# Interface mutations in a minibinder designed against the Grb7 SH2 domain

The starting design was an 85-residue helical minibinder that rested its fourth helix and C-terminal tail against the SH2 domain of human growth factor receptor-bound protein 7 (Grb7). All structures and binding outcomes described here were predicted by computation, and none was measured.

Target sequence: WFHGRISREESQRLIGQQGLVDGLFLVRESQRNPQGFVLSLCHLQKVKHYLILPSEEEGRLYFSMDDGQTRFTDLLQLVEFHQLNRGILPCLLRHCC

Starting binder sequence: SALEALAYRRNHHSHHASPAGRKAREFLRVLEDIERFIDREDWRGYRRELRRATRLFRQVKRLDPDVAQEIYNLFFSYKMLVEPD

Structure prediction before any mutation:
């Protein structure tokens, strides 16, 4: 599910190529936020994009989508959490792109 | 639809009588406007209303943190949404 430095448009092309299935997702590096990532997620045949921001606590890096209320040590932990919990997302992460 | 879900939450918000409840209802109305701007692809209107929603969220949090917690995930579902360039 990690696609590195691909554009918004390429992420939409890849998800569209797989049939715009609900819960189809990928993670990419943010071009607008160089230290951030983007979760690109298909819901109701539209691809929505959600910012993942890095931060730190006591010198330890974490990722969050809600200003630190829910924190993850890495992107894998973030993805695995959202396969079981919606959090801020409109649906669960069901299918890797 | 997202607009229907927001209208339902606004009409059924349990804190109508409190100052925090009234601000939370106003916040939900602003989110309905944001959805309309997204549908029209009006990204200037989207950004303006998102700033307004952010101010309202902070006011709710100052008035009653428990009410703010009820709308926390909803707020960040829009705050973290990445619009086109």
């Amino acid at each position: 599910w990690f696609h590195g430095r691909i554009s918004r448009e390429e992420s939409q092309r890849l998800i569209g190529q797989q049939g715009l299935v609900d819960g189809l997702f990928l993670v990419r590096e943010s071009q607008r936020n160089p230290q951030g990532f983007v979760l690109s997620l298909c819901h109701l045949q539209k691809v929505k994009h959600y910012l993942i921001l890095p931060s730190e606590e006591e010198g330890r890096l974490y990722f969050s989508m809600d200003d630190g209320q829910t924190r993850f040590t890495d992107l894998l932990q973030l993805v695995e959490f959202h396969q079981l919990n919606r959090g801020i997302l409109p649906c669960l992460l069901r299918h890797c792109c | 639809s997202a607009l229907e879900a927001l209208a339902y939450r606004r009409n059924h918000h349990s804190h109508h009588a409190s100052p925090a409840g009234r601000k939370a209802r106003e916040f939900l109305r602003v989110l309905e406007d944001i959805e309309r701007f997204i549908d029209r692809e009006d990204w200037r209107g989207y950004r303006r209303e998102l700033r307004r929603a952010t101010r309202l969220f902070r006011q709710v949090k100052r008035l009653d943190p428990d009410v703010a917690q009820e709308i926390y995930n909803l707020f960040f579902s829009y705050k973290m949404l990445v619009e086109p360039d």

Helix 4 lay across target loop residues Met65, Asp66, Asp67, Gln69 and Ile88. Binder Met80 and Val82 paired their backbones with target strand residues Leu51 and His49, respectively, and the end of the tail reached target Arg8 and Arg32. Each mutant was built on, and compared with, the best design up to that point, termed the parent.

## 1. Val67Ala/Tyr72Phe/Met80Lys

Binder Val67 had no steady target contact, Tyr72 hydrogen-bonded to the backbone of target Asp66, and Met80 nestled against target Met65 and Ile88. The mutant was predicted to bind more weakly than the parent and was set aside.

Phe72 lost the hydrogen bond, while Lys80 kept the methionine's contacts and added a salt bridge to target Asp67. Placing a charge beside nonpolar residues may have cost more than the bridge returned, although the mutations were not separated.

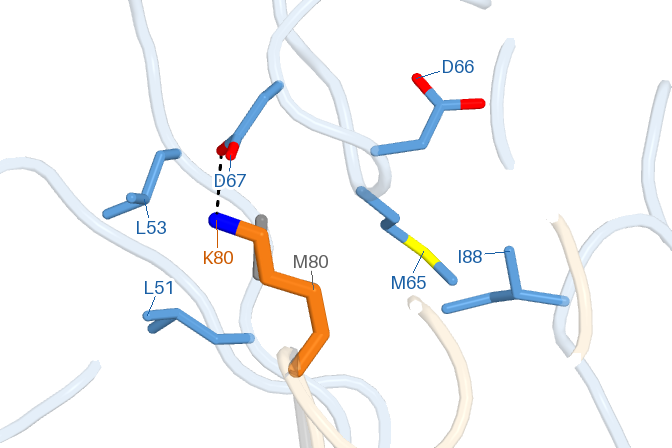
Met80Lys near target Leu51, Met65, Asp67 and Ile88, with the old side chain in gray, the new one in orange and target residues in blue. Only one of the repeated predictions is pictured each time, with dashes for its possible hydrogen bonds; some don't hold up in repeat predictions, and the text doesn't count them.

## 2. Tyr72His/Glu83Pro

Binder Tyr72 lay against target Asp66 and Gln69, and Glu83 held target Arg32 through a salt bridge and a backbone hydrogen bond. When both mutations were introduced, the modelled complex was tighter, and this mutant became the parent.

His72 hydrogen-bonded to target Asp66 and Gln69, and the Pro83 backbone to target Arg8. Binder Lys79 gained a salt bridge to target Asp67, while the tail lost its bridges to target Arg32. Histidine plausibly suited the polar loop, and proline may have stiffened the tail, but neither can be credited alone.

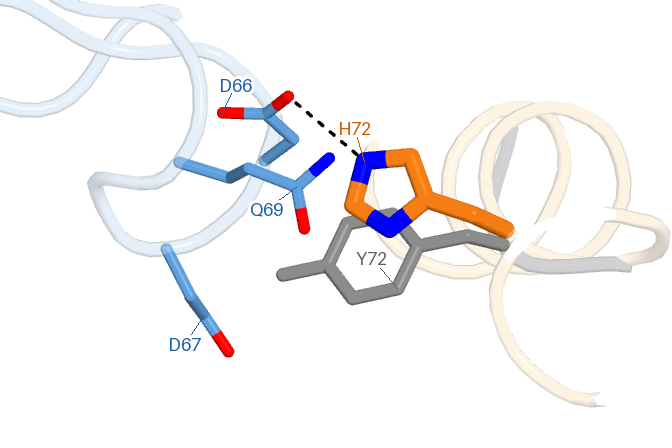
Tyr72His beside target Asp66, Asp67 and Gln69.

## 3. Gln69His/Met80Phe/Pro84Glu

Binder Gln69 hydrogen-bonded to target Gln69, Met80 touched target Leu53, Met65 and Ile88, and Pro84 leaned on target Arg8. Carrying these mutations, the predicted complex appeared less stable than that of the parent, which was retained.

His69 made no steady contact, Phe80 left target Ile88 and reached Asp66 and Asp67, and Glu84 formed a salt bridge with target Arg32. Binder His72 lost its hold on target Asp66, suggesting that the rigid phenyl ring fitted less well than flexible methionine and disturbed neighboring contacts.

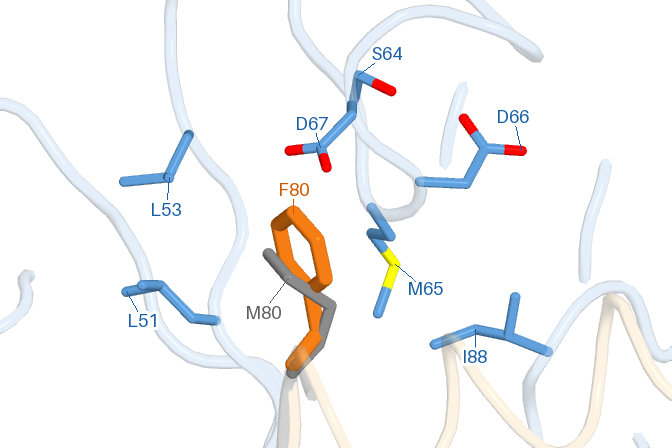
Met80Phe among target Leu51, Leu53, Met65, Asp66, Asp67 and Ile88.

## 4. Asn73Tyr/Phe76Arg

Binder Asn73 hydrogen-bonded to the backbone of target Gly87, and Phe76 spanned target Asp66, Asp67 and Ile88. Engineered into the parent, the pair greatly loosened predicted binding and was not kept.

The binder could no longer be placed reliably, so no new contacts could be assigned. A bulky ring in a small polar site, the loss of aromatic packing, or both may have unseated helix 4.

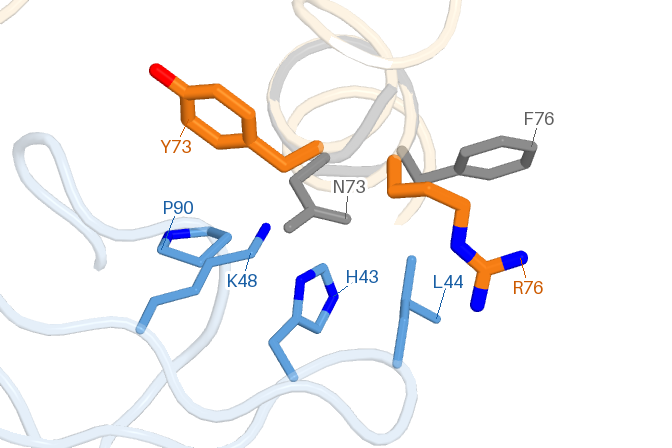
Phe76Arg and Asn73Tyr, with the parent superimposed on the new pose and target His43, Leu44, Lys48 and Pro90 drawn.

## 5. Asn73Asp/Leu81Glu/Val82His

Binder Asn73 contacted target Gly87 and Ile88, Leu81 rested on target Tyr50, and Val82 lay along target His49, Tyr50 and Leu51. Relative to the parent, the mutant was computed to bind more weakly, and it was dropped.

The binder shifted. Glu81 formed salt bridges with target Arg8 and Arg28 and took over the pairing with target His49, while the His82 backbone met target Arg32. Asp73 lacked the bond to target Gly87, and binder Met80 no longer paired with target Leu51. The arginines may have drawn in the new carboxylate and pulled the tail out of register.

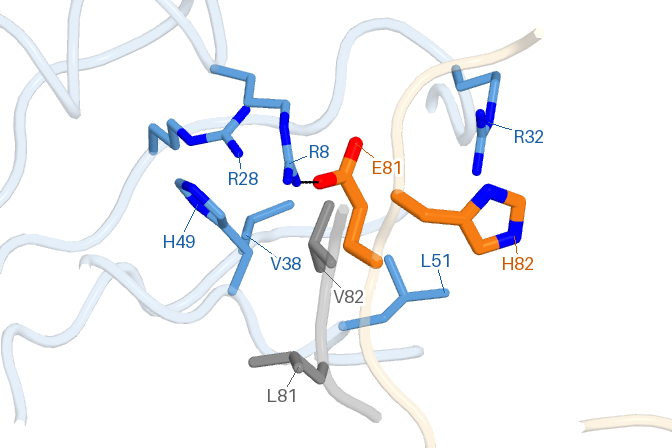
Leu81Glu and Val82His near target Arg8, Arg28, Arg32 and His49, with the parent overlaid on the new pose.

## 6. Ala2Met

Binder Ala2, in helix 1, had no lasting contact with the target. When Ala2Met was introduced, predicted binding was about the same, and the parent stood.

Met2 also made no steady contact, which probably explains the result. In the tail, Asp85 gained a salt bridge to target Arg32 as Pro83 lost its bond to target Arg8.

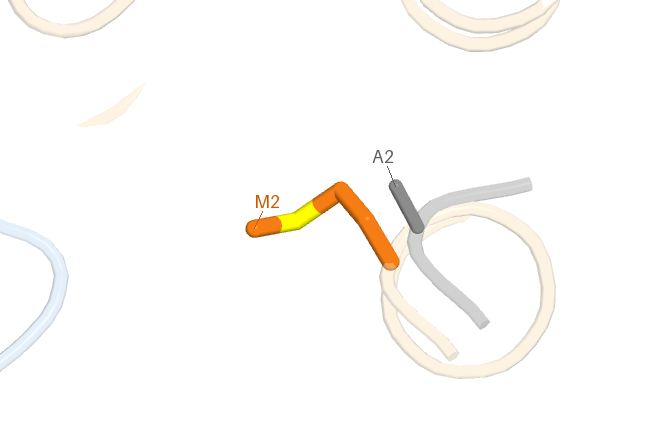
Ala2Met, with no target residue near enough to draw.

## 7. Ala17Ser

Binder Ala17 sat in a loop away from the interface. Carrying Ala17Ser, the modelled complex appeared as stable as that of the parent, which remained in place.

Ser17 likewise had no target partner. A salt bridge appeared between binder Asp39 and target Lys46 without evident benefit.

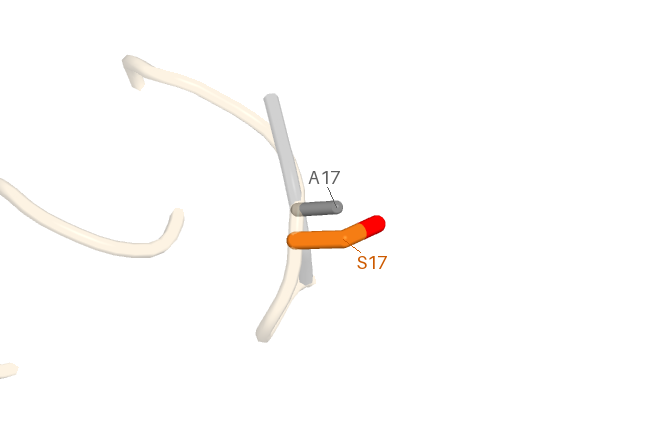
Ala17Ser, with no target residue within drawing range.

## 8. Pro84Glu

Binder Pro84 rested against target Arg8. Engineered into the parent alone, Pro84Glu loosened predicted binding and was discarded.

Glu84 formed a salt bridge with target Arg8 but also approached target Glu9. Like-charge repulsion may have contributed, although the loss of proline's rigidity would also fit mutant 3, where this glutamate faced target Arg32.

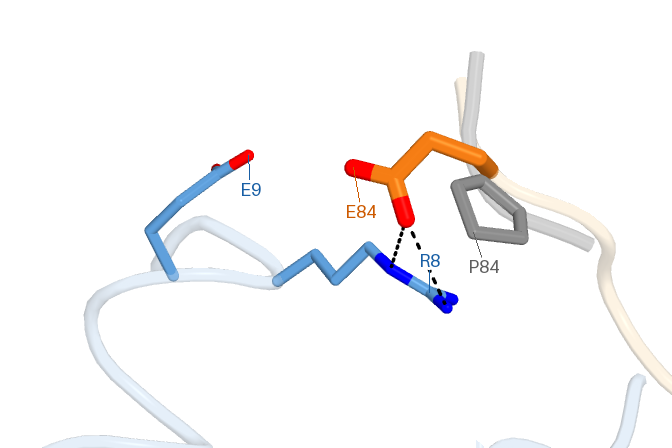
Pro84Glu beside target Arg8 and Glu9.

## 9. Gln69Ser/Pro83Tyr/Pro84Tyr

Binder Gln69 bonded to target Gln69, and both prolines contacted target Arg8. Mutant and parent were predicted to bind about equally, so the parent was kept.

Ser69 had no steady contact, Tyr83 preserved the backbone bond to target Arg8, and Tyr84 lay against target Arg32. Binder Asp85 gained hydrogen bonds to target Arg28 and Ser30, perhaps offsetting contacts lost by binder His72 and Val82. The prolines thus seemed replaceable in this combination.

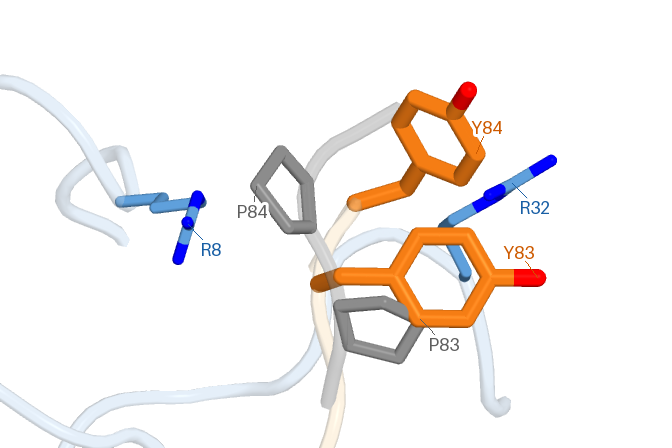
Pro83Tyr and Pro84Tyr with target Arg8 and Arg32.

## 10. Leu31Ala

Binder Leu31, in helix 2, made no steady target contact. When Leu31Ala was introduced, the computed complex was tighter, and the mutant became the parent.

Ala31 did not engage the target either. Binder Leu81 gained contact with target Lys48, Asp85 bridged to target Arg32, and Pro83 lost its bond to target Arg8. These changes do not clearly explain the gain, which may have arisen indirectly through helix packing.

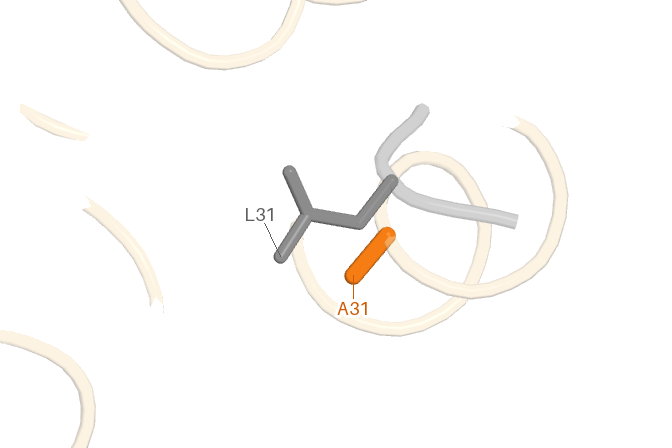
Leu31Ala, with no target residue close enough to show.

## 11. Phe76Asn/Lys79His/Met80Trp

Binder Phe76 covered target Asp66, Asp67 and Ile88, Lys79 bridged to target Asp67, and Met80 sat among target Leu51, Leu53, Met65 and Ile88. With these mutations, the predicted complex appeared less stable, and the parent was retained.

The pose changed. Asn76 touched only target Ile88, His79 lost the salt bridge, and Trp80 lay against target Asp66, Asp67 and Ile88 without the backbone bond to target Leu51. Tryptophan may have been too large for the methionine site, although any of these losses could have mattered.

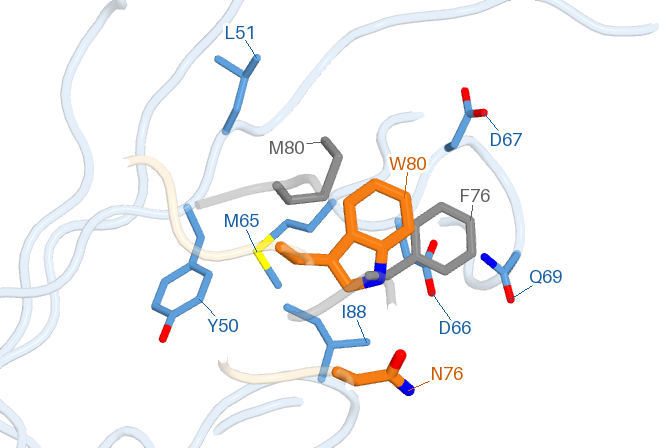
Met80Trp and Phe76Asn near target Leu51, Met65, Asp66, Asp67 and Ile88.

## 12. Ala2Met/Arg10Phe/Asp33Arg

Binder Ala2 and Arg10, in helix 1, and Asp33, in helix 2, all lacked steady target contacts. Engineered into the parent, the mutations tightened predicted binding and were carried forward together.

Met2 only grazed target Arg86, Gly87 and Ile88, while Phe10 and Arg33 stayed off the interface. Ala2Met alone had been neutral in an earlier parent, and the contacts leave this improvement unexplained.

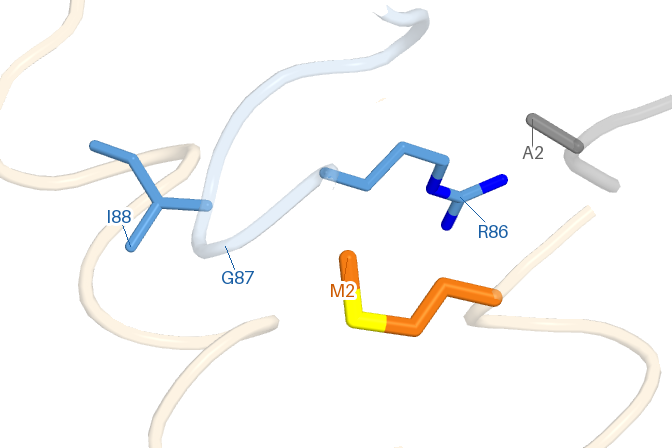
Ala2Met near target Arg86, Gly87 and Ile88, with the previous parent superimposed on the new pose.

## 13. His72Lys

Binder His72 hydrogen-bonded to target Asp66 and touched target Gln69. The mutant was predicted to bind about as well as the parent, and histidine was kept.

Lys72 formed a salt bridge with target Asp66 and still touched target Gln69, apparently trading one polar interaction for another of similar value.

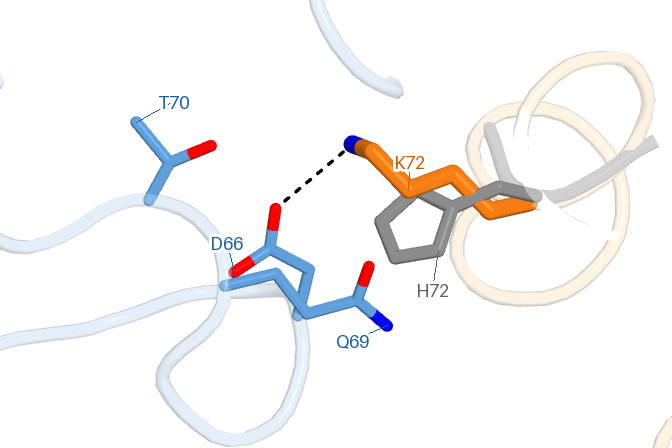
His72Lys beside target Asp66, Gln69 and Thr70.

## 14. Met2His/Ser77Val/Leu81Tyr

Binder Met2 brushed target Arg86 through Ile88, Ser77 touched target Ile88, and Leu81 lay on target Lys48 and Tyr50. When these mutations were introduced, the modelled complex was weaker, and they were not adopted.

His2 grazed only target Arg86, Val77 added contact with target Tyr50, and Tyr81 lost target Lys48. Two enlarged side chains may have crowded target Tyr50, though their effects were not isolated.

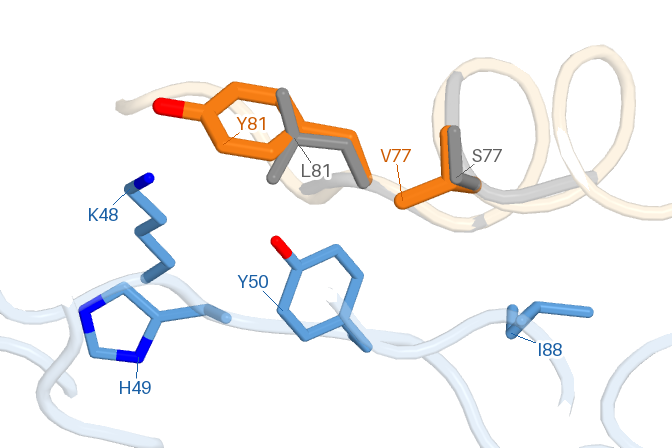
Leu81Tyr and Ser77Val with target Lys48, His49, Tyr50 and Ile88.

## Final design and interface preferences

The best design was mutant 12, which carried Ala2Met/Arg10Phe/Leu31Ala/Asp33Arg/Tyr72His/Glu83Pro relative to the start. It was predicted to bind far better than the starting design, and its interface was modelled with confidence.

Final binder sequence: SMLEALAYRFNHHSHHASPAGRKAREFLRVAERIERFIDREDWRGYRRELRRATRLFRQVKRLDPDVAQEIHNLFFSYKMLVPPD

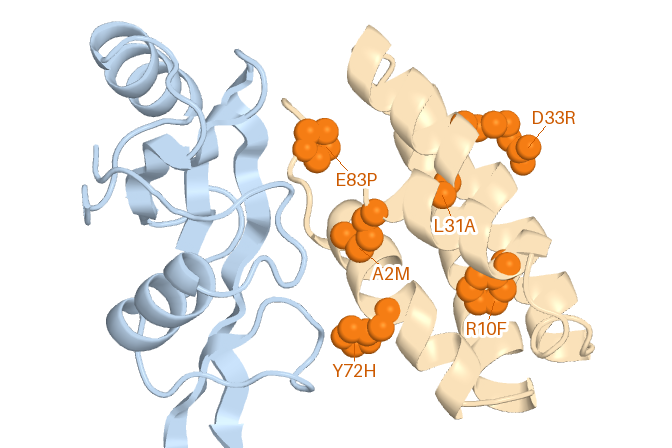
The final complex, with the target in pale blue, the binder in pale orange and side chains that differ from the start as orange spheres.

The predictions favored a helix spanning the target's Asp66 and Ile88 loops, followed by backbone pairing with target Leu51 and His49. On the helix, the best designs offered a polar donor at position 72 (histidine or lysine), a small amide at 73, an aromatic ring at 76, a small residue at 77, a positive charge at 79 and flexible, nonpolar methionine at 80. In the tail, they kept aliphatic Leu81 and Val82 against the target strand, with prolines at 83 and 84 beside the target arginines, where tyrosines were also tolerated. Most of these preferences were inferred from combined mutations, and positions outside the interface mattered as well.

The predictions disfavored glutamate at binder position 84, as well as combinations that put lysine or an aromatic ring at 80 or replaced Asn73, Phe76, Leu81 or Val82. Several mutants with weaker predicted binding had gained salt bridges, so preserving nonpolar fit and backbone pairing appeared more useful than adding charge pairs.